Engineer: The target is a bacterial dinitrogenase iron-molybdenum cofactor biosynthesis domain-containing protein: MKIAVTSTGKDLDSPMDPRFGRAAYILIVDTETLAFDVLDNAENVNAFKGAGIQAASMISDRHADVLLTGFCGPNAFKTLEAAQVKVAGDVSGTVREAVAAFNDGNVNWVSEPNAEGHW

The starting design is an 89-residue minibinder: SEEEEKDRKILEIFLRMSKVIAEIAEEELKEIVKNGGREELKRFLLDQAKIGINFHEGLDRRVKDEELKRIIRKKIKILKKLYEFVENQ

Predicted structure:
């Protein structure tokens, strides 16, 4: 399956970026093969508004069913929910470690926004 | 057909996303009208055009029907022209 992971860099050994929407990169990772694509989110890092919306659209566009991130703001969460993308929070470490945690079933599914100053 | 049904399901998802995106944009615009100025409005319009471009590029990649793709691609061209126009203001 394909999952999205917010990242500070372009490869699997990059640290995760805990911020959805404003992360520098989003990696679309095949959980079985670890093949991945890099989405450059740099234009959204300094966007006035709508960074989370744009990132959610980009993820939906790439057929990812799941987002792994640290936290997700309310507008981003609403957009992801509309796109039928599940959000897993409280994931840290490198992208590779986050994917491994997902494969082990060690994730916390999020049913509401978690970005309002809490981790 | 099977292909038409898959396109219908993708359009339903995009319709749901479109509604949420529009609601969020309305709230942001209300705040700009109340507390913002010309620079905030310009940035908002650029952001909305970019969101629209990305949204429709994603739809183009997912739908299979070639006539739908043609219509979507025309809309993308219009949105890109709008972005360029606003950017130059």
């Amino acid at each position: 399956m394909k999952i999205a992971v917010t990242s500070t860099g372009k490869d699997l050994d990059s640290p995760m970026d805990p911020r959805f929407g404003r992360a520098a990169y989003i990696l679309i990772v095949d959980t079985e093969t670890l093949a991945f694509d890099v989405l450059d989110n740099a234009e959204n890092v300094n966007a006035f508004k709508g960074a989370g919306i744009q990132a959610a659209s980009m993820i939906s566009d790439r057929h990812a069913d799941v987002l792994l991130t640290g936290f997700c703001g309310p507008n981003a969460f609403k957009t992801l929910e509309a796109a039928q993308v599940k959000v897993a929070g409280d994931v840290s470490g490198t992208v590779r470690e986050a994917v491994a945690a997902f494969n082990d079933g060690n994730v916390n599914w999020v049913s509401e926004p978690n970005a309002e100053g809490h981790w | 057909s099977e292909e038409e049904e898959k396109d219908r399901k993708i359009l339903e998802i995009f319709l749901r996303m479109s509604k949420v995106i529009a609601e969020i944009a309305e709230e942001e615009l209300k705040e700009i009208v109340k507390n913002g100025g010309r620079e905030e409005l310009k940035r908002f319009l650029l952001d909305q055009a970019k969101i629209g471009i990305n949204f429709h590029e994603g739809l183009d990649r997912r739908v299979k029907d070639e006539e739908l793709k043609r219509i979507i691609r025309k809309k993308i061209k219009i949105l890109k022209k709008l972005y360029e126009f606003v950017e130059n203001q």

What does the site look like?

Analyst: Two binder helices meet target helices bearing I53, S60, D61, N75, K78, A82 and A83, plus a loop around F48 and K49. The surface mixes nonpolar, polar and charged groups. All structures and outcomes here come from computation, with nothing measured experimentally.

Engineer: What does M17I do to the binder?

Analyst: It scores below the starting design, our baseline. M17, in helix 1, rests against target S57, S60, A82 and A83. With isoleucine, the complex cannot be modelled reliably. Perhaps this spot needs a flexible, unbranched side chain.

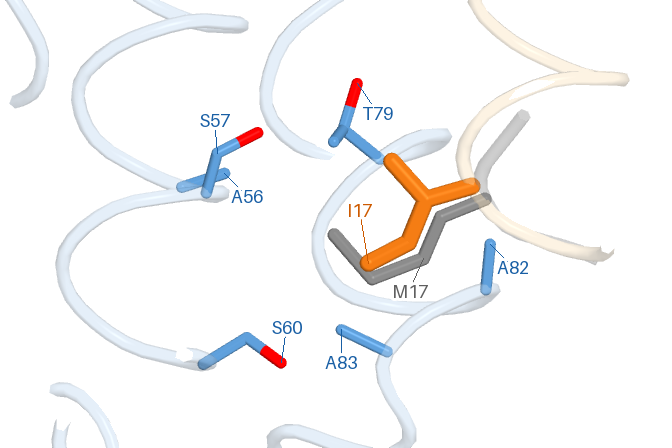
M17I is shown with the old side chain gray, the new one orange and target residues, including S57, S60, A82 and A83, blue. Here and below, any dashes link polar atoms that lie close in one sampled model; only those that persist from model to model count as bonds in the text.

Engineer: And I24F?

Analyst: That candidate comes out far behind in the prediction. I24, in helix 1, lies against target I53 and N75. Phenylalanine keeps the hydrophobic character but yields no dependable placement, so its ring may be too bulky.

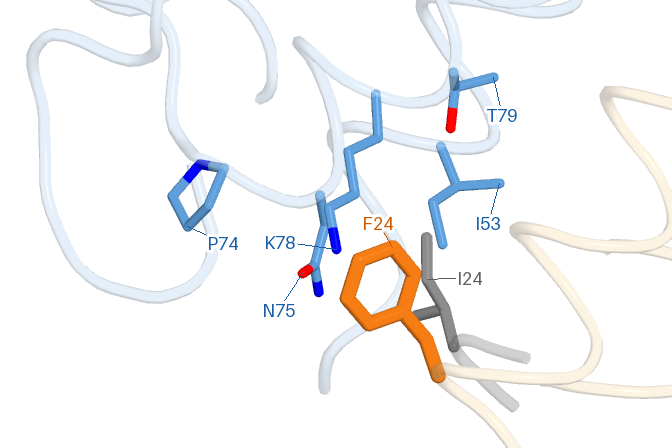
I24F is shown with target I53, N75, K78 and T79.

Engineer: What about I21E with E28Q?

Analyst: The pair is predicted to be strongly deleterious. In helix 1, I21 touches target I53 and E28 touches target K49; afterwards the docking is uncertain. Burying a charge beside isoleucine could be costly, but neither substitution is tested alone.

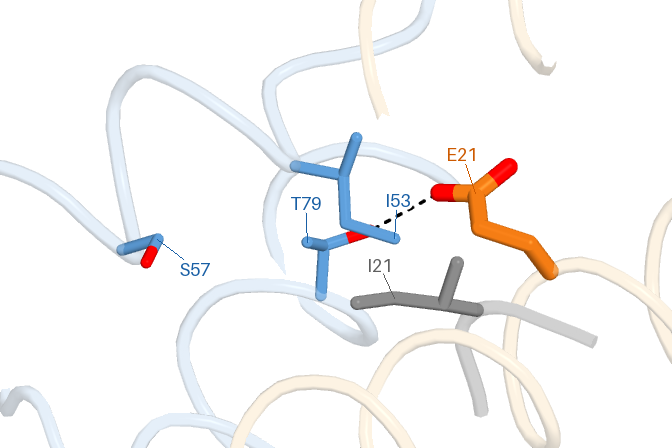
I21E appears beside target I53, S57 and T79.

Engineer: How does V20Y fare?

Analyst: It scores far below the baseline. V20, in helix 1, leans on target K78, whose long carbon chain suits a nonpolar partner. Tyrosine leaves the complex unresolved, possibly for lack of room.

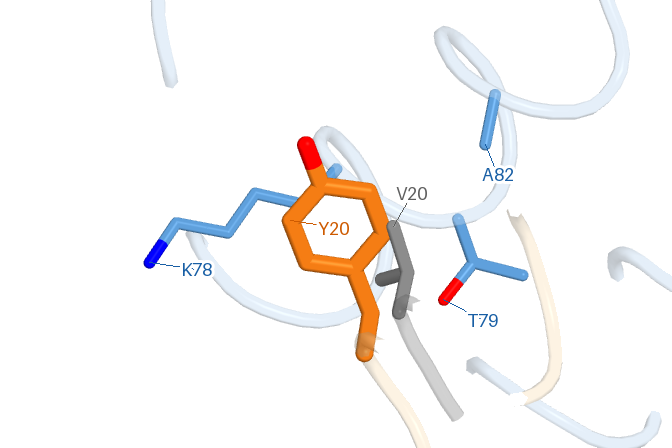
V20Y is drawn with target K78, T79 and A82.

Engineer: And I24N?

Analyst: It comes out far behind, with no trustworthy arrangement to replace the packing on target I53 and N75. Asparagine is similar in size but polar. Together with I24F, this suggests that both shape and hydrophobicity matter.

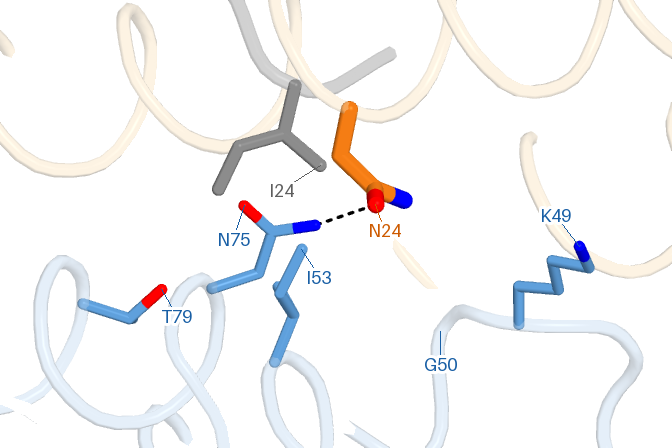
I24N is shown near target G50, I53 and N75.

Engineer: What happens with F44I, in helix 2?

Analyst: It is predicted to be deleterious. F44 has no consistent target contact in the starting design, and the candidate has no reliable placement, so the contacts don't explain the loss.

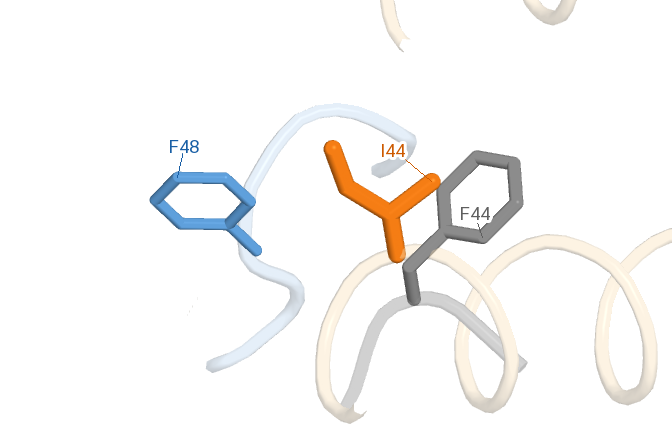
F44I appears with target F48.

Engineer: What about R16K with K50R?

Analyst: This candidate scores above the baseline and replaces it. In helix 1, R16 hydrogen-bonds to the backbone of target A82, while lysine only grazes A82 and Q84. In helix 2, K50's salt bridge to target E43 gives way to arginine packing on E43 and hydrogen-bonding to target N44. Binder I51 also gains contact with target G50, and binder R62 loses both a hydrogen bond to target S60 and a close like-charge approach to R61 on its own helix. Arginine's broad polar tip may help, but neither substitution can be credited separately.

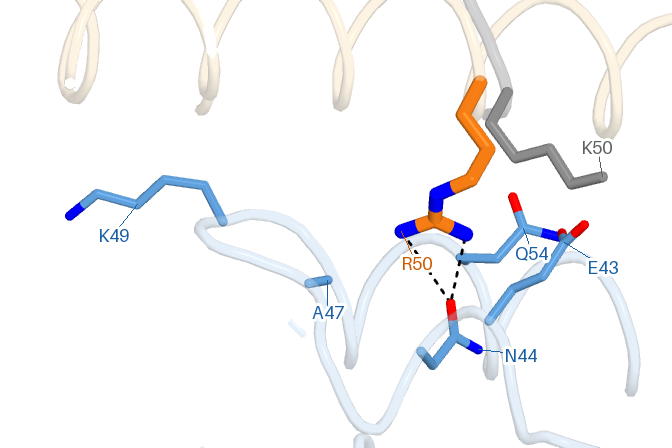
K50R is shown with target E43, N44, A47, K49 and Q54.

Engineer: And I10E on top of those?

Analyst: It comes out ahead and is carried forward. I10, in helix 1, has no stable target partner, whereas glutamate hydrogen-bonds to target H63. Binder R62 trades its bond to the target S60 backbone for a salt bridge with target D61, and binder M17 loses target S57. A polar group plausibly suits this edge of the site.

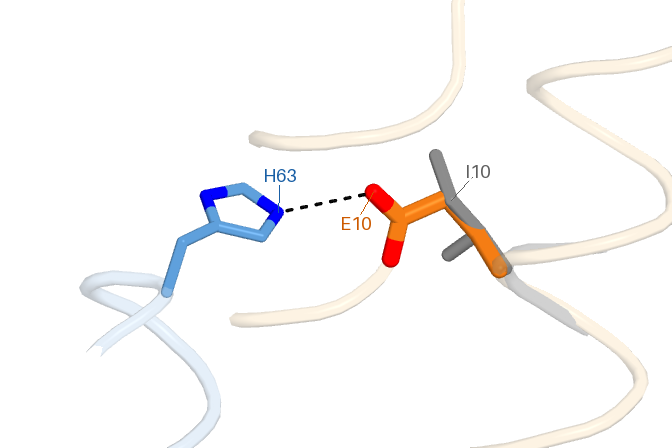
I10E is drawn beside target H63.

Engineer: What does M17Y do?

Analyst: It is predicted to be strongly deleterious. Methionine fits against target S60, A82 and A83, while tyrosine produces no convincing complex. A rigid ring, like a branched chain, may be unable to follow that surface.

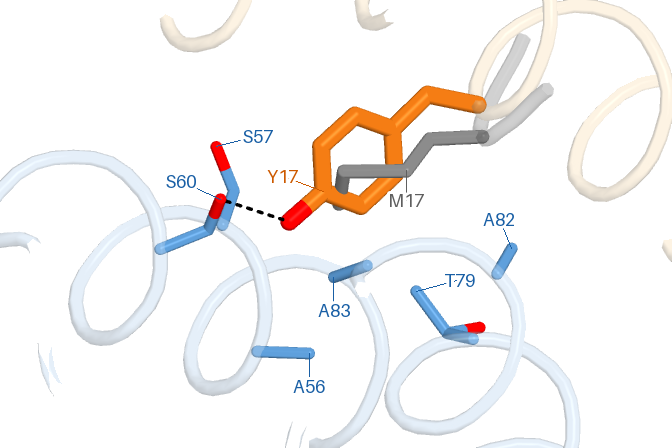
M17Y appears with target S57, S60, A82 and A83.

Engineer: And D60E?

Analyst: That substitution is predicted to be neutral, so the baseline keeps D60. Neither acid at this helix 2 position contacts the target consistently, and the charge is unchanged.

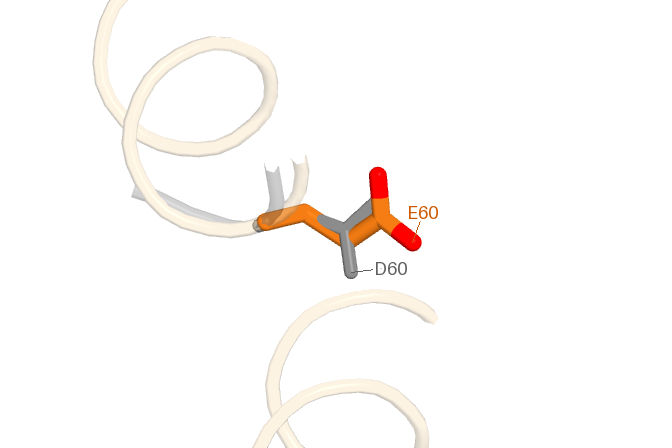
D60E is shown with no target residue close enough to draw.

Engineer: How about E10S with I51S?

Analyst: Together they score far below the baseline. Position 10 loses its bond to target H63. Position 51, in helix 2, exchanges packing on target G50 and I53 for packing and a hydrogen bond with target Q54. Binder F44, N54 and R62 lose their packing on target K49, Q54 and D61, respectively, though binder M17 regains target S57. The new hydrogen bond apparently cannot offset the losses, but either substitution could be responsible.

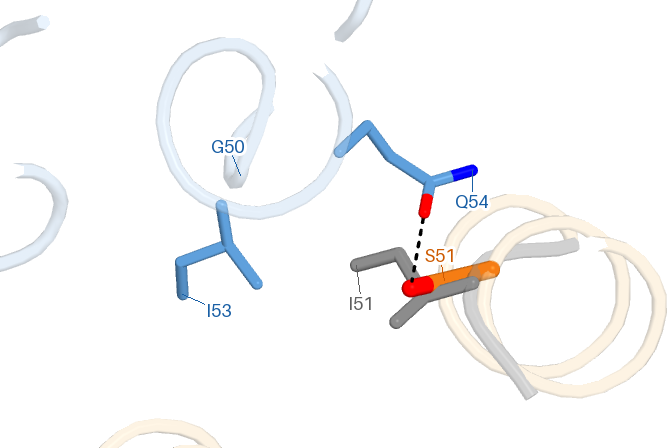
I51S is drawn with target G50, I53 and Q54.

Engineer: And I51M alone?

Analyst: It comes out behind. Methionine keeps target I53 but loses G50. Again binder F44 loses target K49 while binder M17 regains target S57. Isoleucine's compact branch may sit better against the glycine.

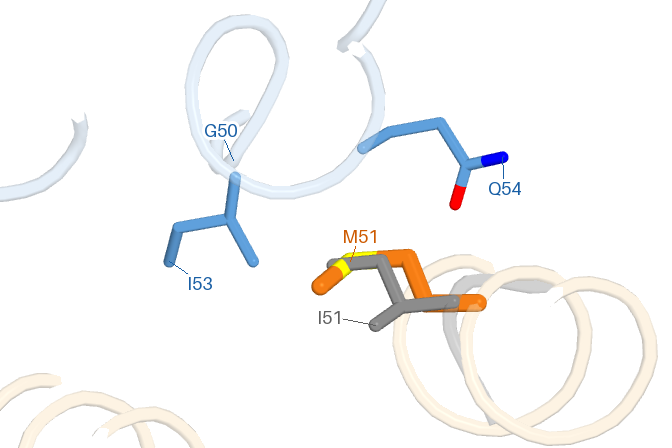
I51M is shown beside target G50, I53 and Q54.

Engineer: What about F44Y?

Analyst: It scores about level with the baseline and is not kept. By now F44 lies against target F48 and K49, and tyrosine does likewise, suggesting that the shared ring is what counts. Binder I32 gains target K49, while binder I51 loses target I53.

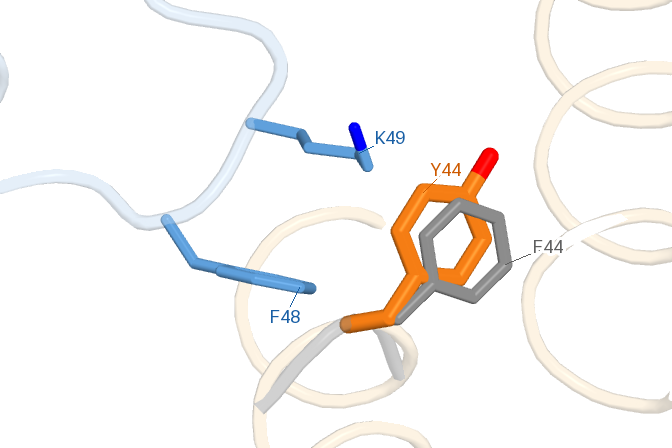
F44Y appears with target F48 and K49.

Engineer: And F44N?

Analyst: It falls far behind in the prediction. Without the ring against target F48 and K49, the binder has no reliable placement. With isoleucine also unfavorable and tyrosine tolerated, this position appears to prefer an aromatic.

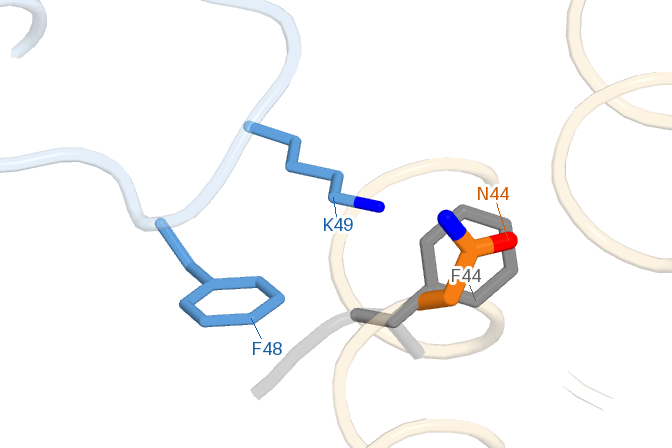
F44N is drawn beside target F48 and K49.

Engineer: What do V20F and R43Q do together?

Analyst: They are predicted to be strongly deleterious. V20 contacts target K78 and A82, and R43, in helix 2, lies on target F48. The candidate's docking is uncertain. Crowding at position 20 would agree with V20Y, but R43Q may contribute.

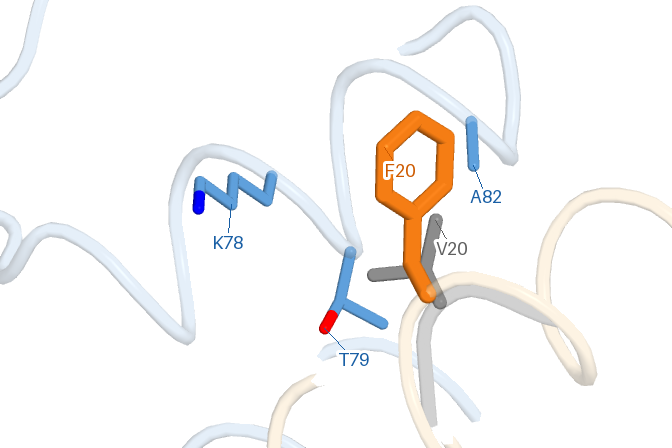
V20F is shown with target K78, T79 and A82.

Engineer: And L59W?

Analyst: It is predicted to be beneficial and joins the baseline. L59, in helix 2, has no lasting target contact, and tryptophan only brushes target S60. Binder R62 regains hydrogen bonds to that serine's backbone and side chain but stops packing on target D61. Binder E10 loses its bond to target H63, and binder I51 loses target I53. The benefit may be indirect; these mixed changes don't clearly explain it.

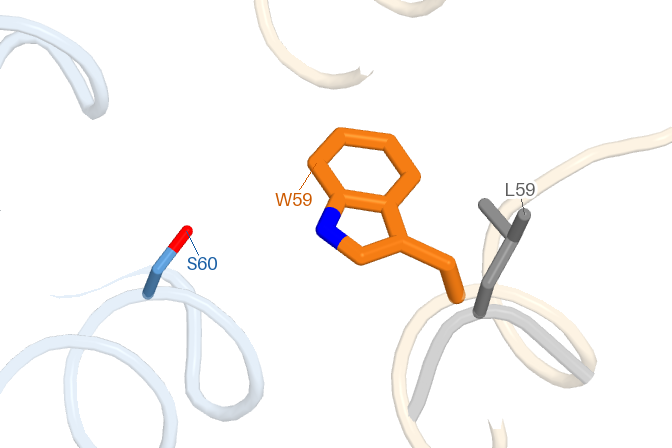
L59W appears beside target S60.

Engineer: Which design is best overall?

Analyst: The one carrying I10E, R16K, K50R and L59W, which scores far above the start and has a confidently predicted interface: SEEEEKDRKELEIFLKMSKVIAEIAEEELKEIVKNGGREELKRFLLDQARIGINFHEGWDRRVKDEELKRIIRKKIKILKKLYEFVENQ

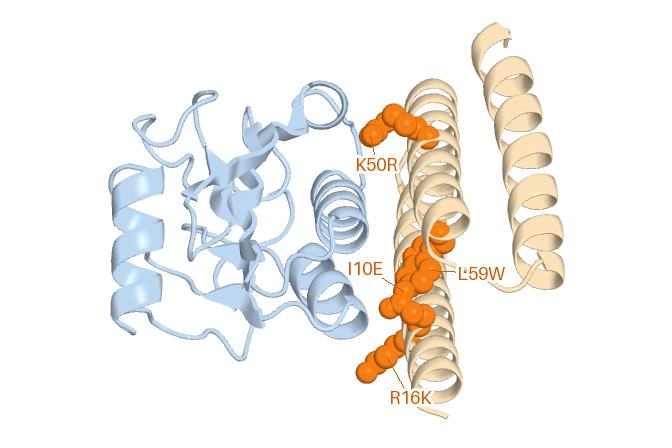
The final complex is shown with the target pale blue, the binder pale orange and side chains that differ from the start as orange spheres.

Engineer: So what does this target want from a binder?

Analyst: The predictions favor a nonpolar, nonaromatic face on helix 1: flexible M17 against target S60, A82 and A83, small V20 against target K78 and A82, and I21 and I24 against target I53. On helix 2, they favor an aromatic at position 44 against target F48 and K49, and isoleucine at 51 beside target G50.

Polar contacts surround this core in the model. Binder R50 reaches target E43 and N44, binder D47 bonds to the backbone of target F48 and K49, and binder E28, N54, R61 and R62 pair with target N75, Q54, D61 and S60, respectively. Glutamate at 10 and tryptophan at 59 are favored too, though neither holds a firm target contact in the final complex.

The predictions argue against rings at 17, 20 and 24, isoleucine at 17, asparagine at 24, methionine at 51 and removing the ring at 44. Polar residues at 21 and 51 also look unfavorable, though that evidence comes only from paired substitutions.